Editing an antibody against a HicB-like antitoxin domain

The surface this antibody covers combines exposed hydrophobic side chains on beta strands with a neighboring helix, and arginines and lysines make much of it positively charged. It belongs to a HicB-like antitoxin domain-containing protein from Thalassoglobus. All structures and binding outcomes here are computed predictions, and none comes from an experiment.

Target: MQDLPIHSDDQSVPVYDCHVLIGKLDDGTLTGIVSNLPEITATASSERDLLRKISTDFKTRIVKYAEANEEIPWQEKQKPGPGQQQRWIPVHL

Starting antibody Fv: VH: DVKLQESGGGSVKLGGSLKLSCVVSGFNFDDSMMSWVRQTPEKRLELVAVIDLYIDTKYYPDNVKGRFTISRDNAENTLYLQMSSLKSEDTALYYCARLANPDKYFDYWGQGTSVTVSS VL: DIQLTQSPASLAVSLGQRATISCRASQSLTSDGENELHWYQHKPGQPPKLLIKYASELESGVPARFSGSGSGTDFTLNIHPVEEEDTATYYCQHAYKFPLTFGGGTKLEIK

A model of the two together, with the target as the first chain:
């Protein structure tokens, strides 16, 4: 597990893989869940807005785990189901 | 149909600066994650920068971070690499390449532009 | 960072024979049943060209004489039968996690 950038003696900024499964509701609303950290979900009207929300929340959540001195509850990423798309975001703090 | 054309390479002294460009056609540049990959004189391939299309996320490996800046101009279908504080180990052939998302392979490459850093 | 070790560094193969190129990873590249390893061909004077995706899936337009196999930490690129036009350096690249890295390359010559 890489140290987070709030660690005072590390100048490197870690990069985390954020794996997003994107679905679509009947009304056209996009849904997203981070399959390797599934507590993170969002909805939006566009993929751009969805990925911005998820990216921001992911970054914030990683910082919260670090500040609480807790291990990040990573899960194995999942394949997209029927009607889902998959995106990947390399997130740095 | 697909074309990536790099330019801006050349010879530069240690500590110098250079700006590379890559003009793209034949695919939707606005919707593509783009990268710079270099080939060293030893024929090693190294990823040196990545830029995402939607969230303006940029990635650099530690050996170039703080010295290189990737950017894009979607209106001109052009990718850039600004290099500064150049070192001898930056001597390489620099390729512009599309990075597929989510698969993370490089499916389209340019011909490369050569950068030589000399003392 | 994940290291990819290719072997051999170079090989010479007679026309029509089999070339076998190995790529070994410093950790498993298998995730959810998928092998996150890709292969490229780099011919002199040309840009690199994607050959094989996910260890074994041929990219569109790539001849069937190219094949890939392997899982976990050990992967193989096979060329059979080898033809004159296959003179190139071949690279593996992992997509398992950031940063993405390449193997050191294997130079193939036709003797």

Antibody residues are labeled HC (heavy chain) or LC (light chain) and numbered sequentially along each chain. Unlabeled residues belong to the target. Each design is made from, and compared with, the best so far, called the working design.

Design 1 changes HC tyrosine 54 to glutamate and HC proline 102 to isoleucine. The tyrosine, in CDR-H2, rests on Glu47, Arg48 and Leu51 of the target helix, while the proline, in CDR-H3, meets Gln86 and Arg87. These edits likely make the antibody a looser binder, so they are dropped. The isoleucine keeps the proline's partners, but the glutamate touches only Leu51, and CDR-L1 loses hydrogen bonds to Lys79. An acid may be a poor neighbor for Glu47.

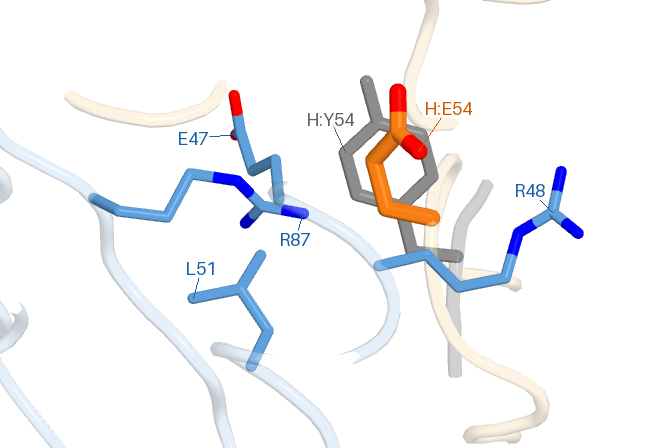
HC tyrosine 54 (old side chain, gray) to glutamate (new, orange), with target Glu47, Arg48, Leu51 and Arg87 in blue. These views use one predicted model apiece and draw its polar contacts as dashes; a bond that most other predictions lack is treated as absent in the text.

Design 2 changes HC tyrosine 54 to leucine and HC proline 102 to alanine, at the same helix and strand contacts. Predicted binding rises, and this becomes the working design. The leucine lies against Glu47, Arg48 and Arg87, with a backbone hydrogen bond to Arg48. The alanine touches Gln86, and HC Asp52 gains a salt bridge to Arg87. Smaller side chains may let the loops settle better, though neither edit can be credited alone.

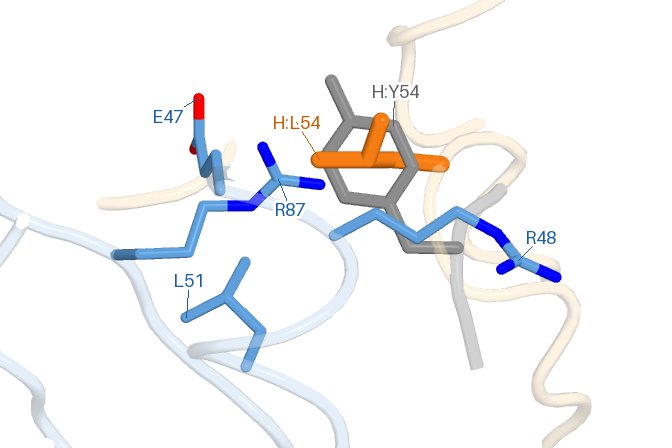
HC tyrosine 54 to leucine, with target Glu47, Arg48, Leu51 and Arg87.

Design 3 changes HC isoleucine 55 to leucine and HC lysine 104 to threonine. The isoleucine nestles against Leu51, Arg52 and Ile89. The lysine, in CDR-H3, lies on Trp88, near the like charge of Lys77. Modeling suggests that the antibody loses much affinity. The threonine still touches Trp88, but the leucine finds no lasting contact, so isoleucine's particular branching may matter here.

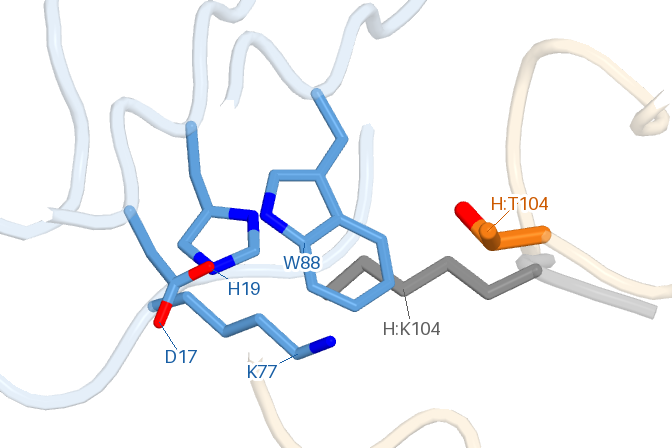
HC lysine 104 to threonine, with target Asp17, His19, Lys77 and Trp88.

Design 4 changes HC aspartate 52 to asparagine and LC glutamate 36 to lysine. These acids form salt bridges with Arg87 and Lys77, respectively. The predicted interaction suffers badly. The antibody cannot be placed reliably on the target, so its new contacts are unknown. A lysine facing Lys77 plausibly brings repulsion.

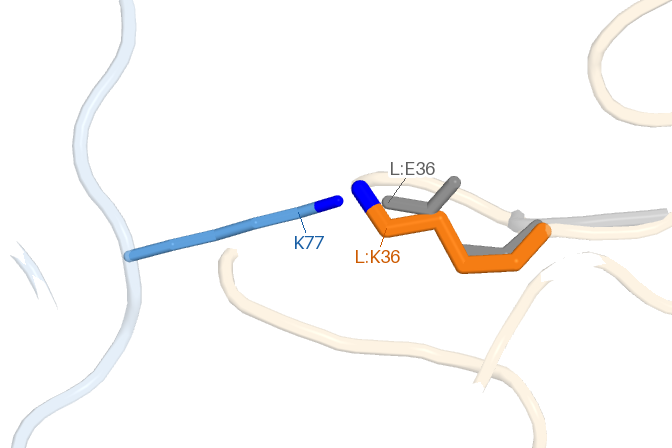
LC glutamate 36 to lysine, overlaid on the earlier design's pose, with target Lys77.

Design 5 changes HC isoleucine 55 to tryptophan and LC glutamate 34 to tryptophan. The isoleucine contacts Leu51, Arg52 and Ile89, and the glutamate, in CDR-L1, leans on Lys79. The pair strongly disfavors binding in the model. LC Trp34 reaches Lys77 and Lys79, but HC Trp55 has no stable partner, and the antibody shifts, bringing LC Asp32 near the like-charged Glu76. Tryptophan is probably too bulky for the isoleucine's niche.

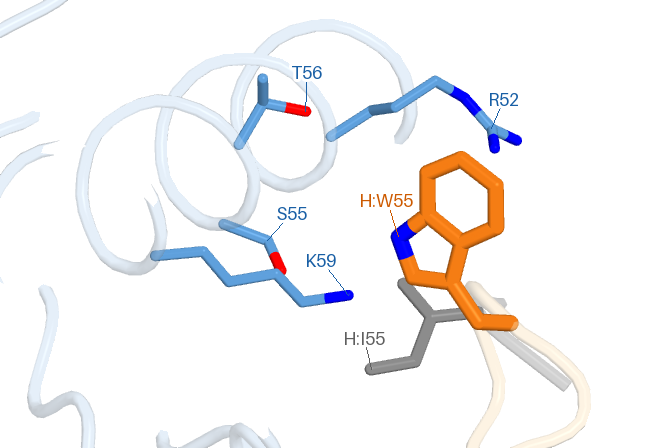
HC isoleucine 55 to tryptophan, with the old antibody overlaid on the new pose beside target Arg52, Ser55, Thr56 and Lys59.

Design 6 changes HC lysine 104 to tyrosine and LC alanine 95 to serine. The lysine lies on Trp88, while the alanine, in CDR-L3, makes no consistent contact. The result is likely a much looser binder. The tyrosine meets Trp88 and hydrogen bonds to its backbone, and the serine grazes it. However, HC Met33 and HC Leu99 leave Trp88, and HC Asn101 loses its own bond to that backbone. The large ring may be displacing the asparagine.

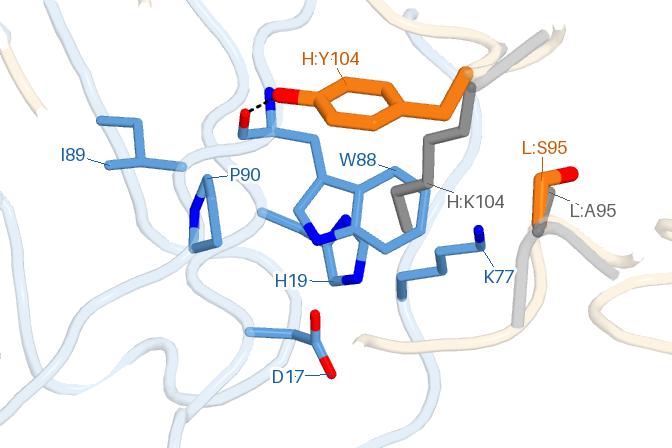
HC lysine 104 to tyrosine and LC alanine 95 to serine, with target residues including Lys77, Trp88, Ile89 and Pro90.

Design 7 changes HC aspartate 31 to asparagine in CDR-H1 and LC leucine 100 to arginine in CDR-L3. The old residues only brush Arg87 and Trp88, respectively. Binding drops sharply, per the model, and no dependable arrangement of the complex emerges. Both edits make the antibody more positive, which may suit this basic surface poorly.

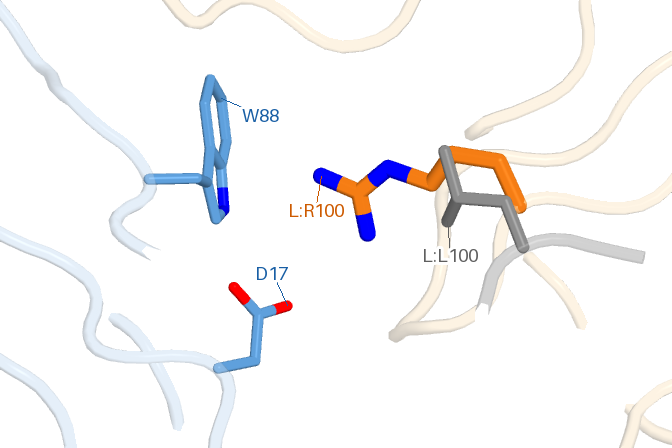
LC leucine 100 to arginine, with target Asp17 and Trp88.

Design 8 changes HC leucine 54 to isoleucine and LC glutamate 34 to lysine. The leucine touches Glu47, Arg48 and Arg87, and the glutamate touches Lys79. Modeling suggests a large loss of affinity. The isoleucine keeps the arginines but loses Glu47, and the new lysine comes away from the target. Repulsion from Lys79 is a reasonable explanation, though poorer helix packing may contribute.

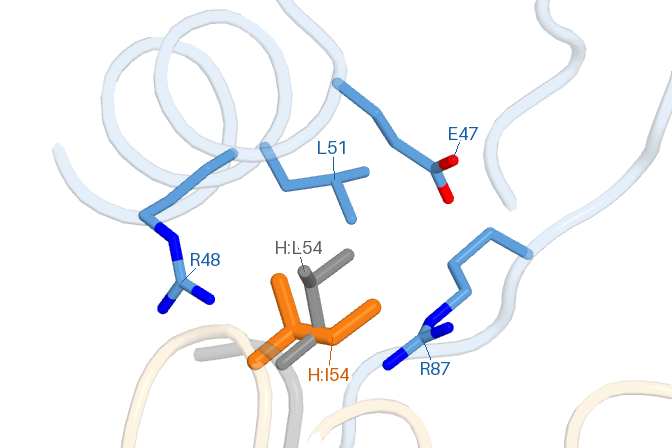
HC leucine 54 to isoleucine, with target Glu47, Arg48, Leu51 and Arg87.

Design 9 changes HC leucine 54 to glutamine and HC lysine 104 to tyrosine, where the old residues meet the helix and Trp88, respectively. The computed interaction suffers. The glutamine holds Arg48 and hydrogen bonds to Arg87, but gives up Glu47. The tyrosine again bonds to the Trp88 backbone while HC Asn101 lets go, which supports the idea that they compete.

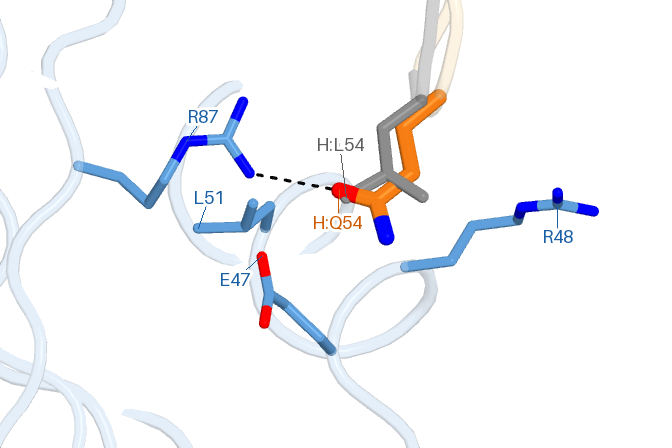
HC leucine 54 to glutamine, with target Glu47, Arg48, Leu51 and Arg87.

Design 10 changes HC leucine 54 to phenylalanine and LC leucine 100 to phenylalanine. The first sits among Glu47, Arg48 and Arg87, and the second at the edge of Trp88. These edits are predicted to disfavor binding strongly. LC Phe100 presses on Trp88, but HC Phe54 now lies on Arg48, Leu51 and Arg52, and HC Ile55 loses Leu51 and Arg52. The ring seems to gain its contacts at its neighbor's expense.

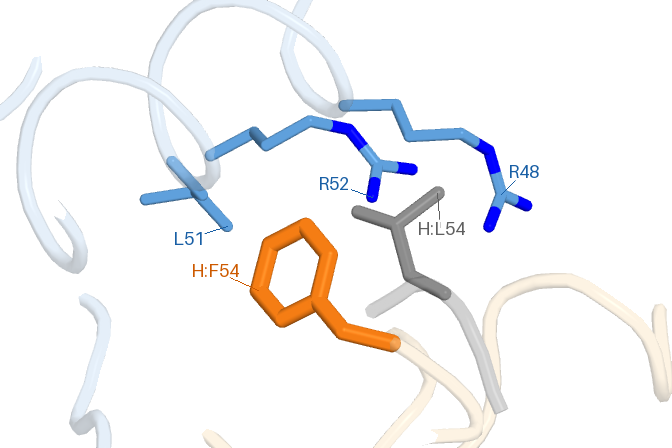
HC leucine 54 to phenylalanine, with the old antibody overlaid on the new pose beside target Arg48, Leu51 and Arg52.

Design 11 changes HC alanine 102 to glutamine and HC lysine 104 to histidine. The old residues touch Gln86 and Trp88, respectively. The antibody is likely neither tighter nor looser, so design 2 remains the working design. Both contacts persist, and the histidine bonds to the Trp88 backbone. New hydrogen bonds to Arg87 and His92 may be offset by losses at Ser12 and in the packing around Trp88.

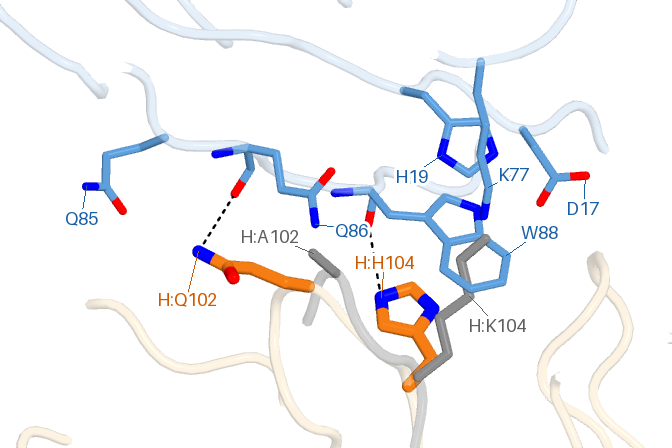
HC lysine 104 to histidine and HC alanine 102 to glutamine, with target residues including Lys77, Gln85, Gln86 and Trp88.

Design 12 changes LC phenylalanine 98 to tyrosine and LC leucine 100 to aspartate. The phenylalanine covers Val15, Trp88 and Pro90 and makes a backbone hydrogen bond to Asp17, while the leucine skims Trp88. Modeled binding falls steeply, leaving no trustworthy view of the contacts. Burying a hydroxyl and a charge against this hydrophobic patch would probably be costly.

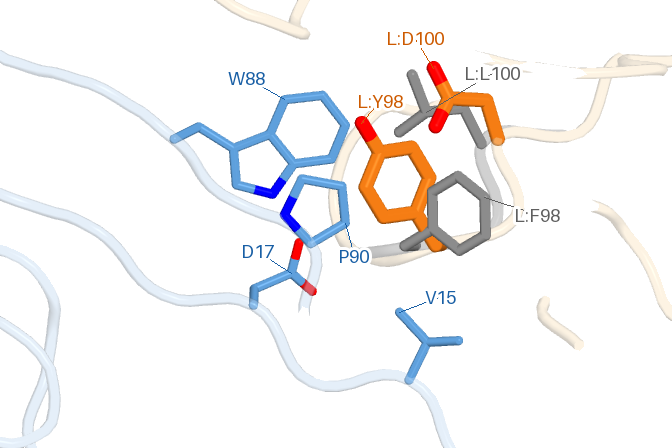
LC phenylalanine 98 to tyrosine and LC leucine 100 to aspartate, overlaid on the earlier design's pose, with target Val15, Asp17, Trp88 and Pro90.

Design 13 changes HC leucine 54 to asparagine and LC serine 31 to tyrosine. The leucine contacts Glu47, Arg48 and Arg87, and the serine, in CDR-L1, hydrogen bonds to Glu76. Modeling suggests that the antibody loses affinity. The tyrosine engages Lys77 instead, the asparagine touches only Arg52, and HC Ile55 slips off Leu51 and Arg52. A small polar residue may seat CDR-H2 less well on the helix.

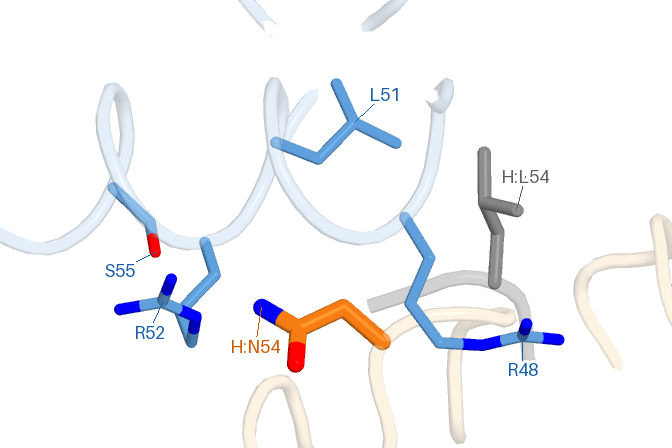
HC leucine 54 to asparagine, with the old antibody overlaid on the new pose beside target Arg48, Leu51, Arg52 and Ser55.

Design 14 changes HC leucine 54 to valine and LC leucine 100 to proline. The first spans the helix and Arg87, and the second lightly touches Trp88. The interaction is expected to suffer. The valine reaches only Leu51, the proline has no regular partner, and HC Asn101 loses its bond to Trp88. Valine may be too short, and proline may disturb the loops around Trp88.

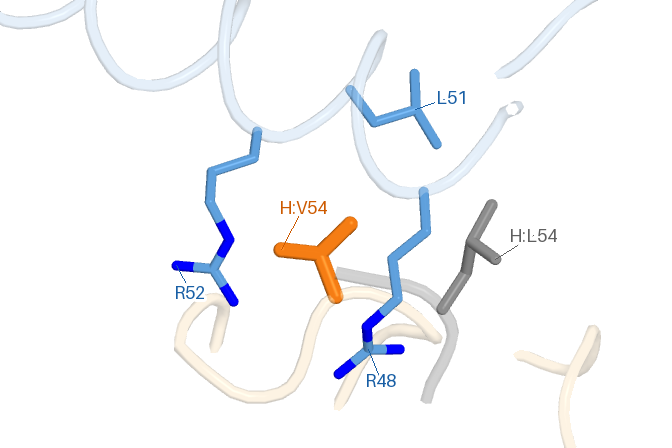
HC leucine 54 to valine, with the old antibody overlaid on the new pose beside target Arg48, Leu51 and Arg52.

Design 15 changes HC leucine 54 to phenylalanine and HC tyrosine 59 to phenylalanine. Both lie in CDR-H2, the leucine on Glu47, Arg48 and Arg87 and the tyrosine on His92. The edits heavily disfavor predicted binding. Both rings keep the old packing partners, adding Leu51 and Val15, respectively, while hydrogen bonds to Arg48 and Ser12 disappear. These contacts do not readily explain so large a loss.

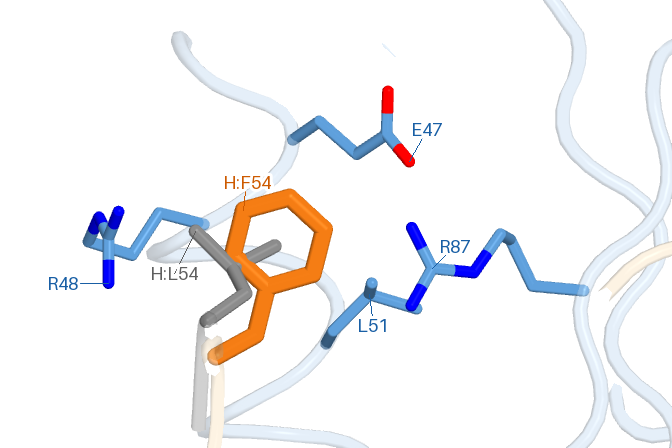
HC leucine 54 to phenylalanine, with the old antibody overlaid on the new pose beside target Glu47, Arg48, Leu51 and Arg87.

Design 16 changes HC leucine 54 to valine and LC glutamate 34 to glutamine, at the contacts with the helix and Lys79, respectively. This likely makes a looser binder. The glutamine stays on Lys79, though without a complementary charge. The valine touches Arg48 and Leu51 but lacks the backbone hydrogen bond, and HC Ile55 loses Leu51. Either edit could account for the decline.

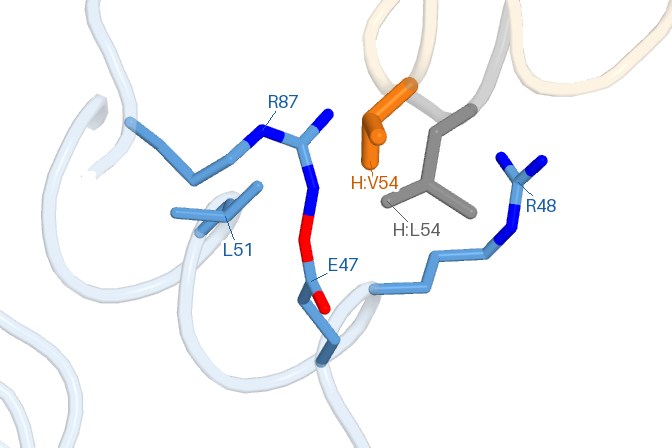
HC leucine 54 to valine, with target Glu47, Arg48, Leu51 and Arg87.

Design 17 changes HC aspartate 52 to asparagine and HC lysine 104 to methionine. The aspartate pairs with Arg87, and the lysine lies on Trp88 near Lys77. Binding rises greatly, per the model, and this becomes the working design. The asparagine settles against Ile89, and the methionine keeps Trp88, although HC Met33 and HC Leu99 lose it. HC Asp30 gains a salt bridge to Arg48, HC Leu53 meets Arg87, and the HC Tyr60 backbone bonds to His92. Methionine plausibly offers lysine's long, flexible reach without repelling Lys77, but the rearranged CDR-H2 contacts may matter as much.

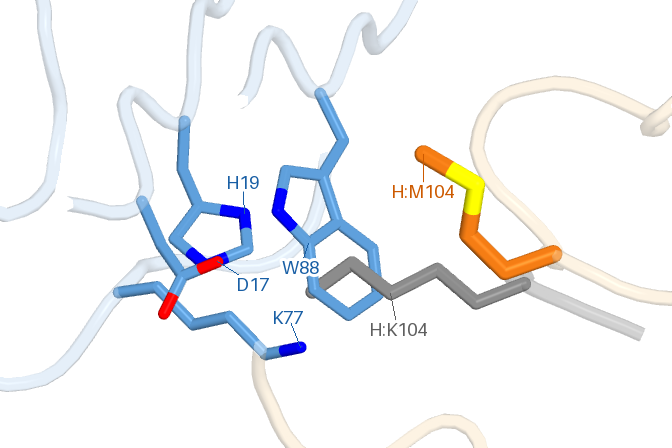
HC lysine 104 to methionine, with target Asp17, His19, Lys77 and Trp88.

Design 18 changes HC aspartate 30 to serine and HC asparagine 101 to glutamine. The aspartate pairs with Arg48, while the asparagine lies against Arg87 and Trp88 and bonds to the latter's backbone. Modeling suggests a steep loss of affinity, so both edits are dropped. The glutamine preserves the asparagine's contacts, whereas the serine loses touch with the target. The missing salt bridge is the likelier cause, though the edits are not tested separately.

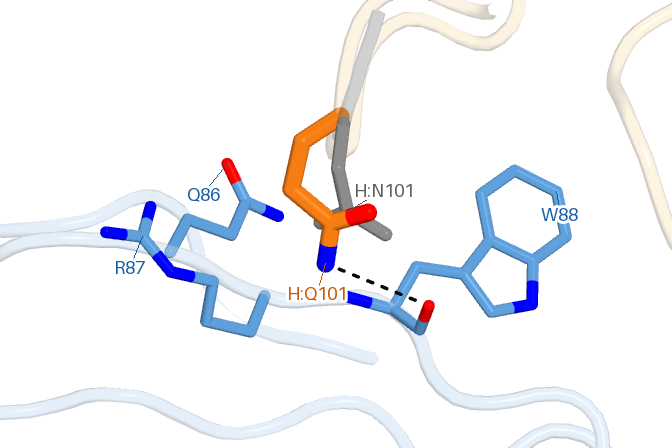
HC asparagine 101 to glutamine, with target Gln86, Arg87 and Trp88.

The best overall is design 17, which is predicted to bind far better than the starting antibody. It carries HC Asn52, HC Leu54, HC Ala102 and HC Met104.

Final design: VH: DVKLQESGGGSVKLGGSLKLSCVVSGFNFDDSMMSWVRQTPEKRLELVAVINLLIDTKYYPDNVKGRFTISRDNAENTLYLQMSSLKSEDTALYYCARLANADMYFDYWGQGTSVTVSS VL: DIQLTQSPASLAVSLGQRATISCRASQSLTSDGENELHWYQHKPGQPPKLLIKYASELESGVPARFSGSGSGTDFTLNIHPVEEEDTATYYCQHAYKFPLTFGGGTKLEIK

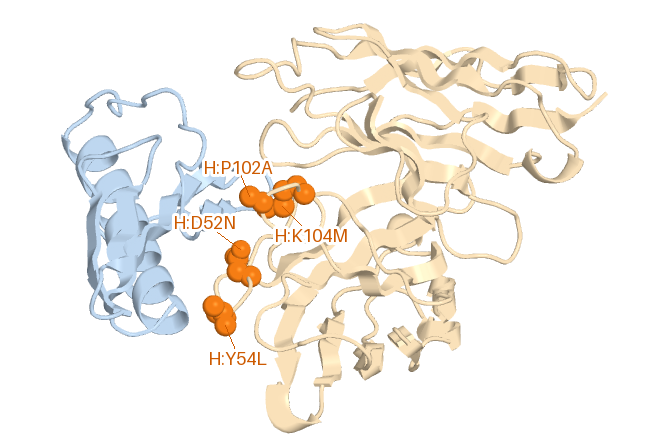
The whole final complex, with the target in pale blue, the antibody in pale orange and side chains that differ from the start as orange spheres.

On the target's strands, the predictions favor hydrophobic cover for Trp88 from LC Phe98 and a flexible, uncharged HC Met104, with HC Asn101 bonding to the backbone. HC Tyr59 covers Val15, Pro90 and His92, and a neutral HC Asn52 meets Ile89. On the helix they favor aliphatic side chains of particular shapes, HC Leu54 and HC Ile55. Near the target's positive charges they favor acids: HC Asp30 by Arg48, LC Glu34 by Lys79 and LC Glu36 by Lys77.

The predictions argue against lysines facing target lysines, large rings at HC positions 54 and 55, tyrosine at HC position 104, and either charge at LC position 100. Because every edit comes paired with another, these preferences at single positions remain inferences.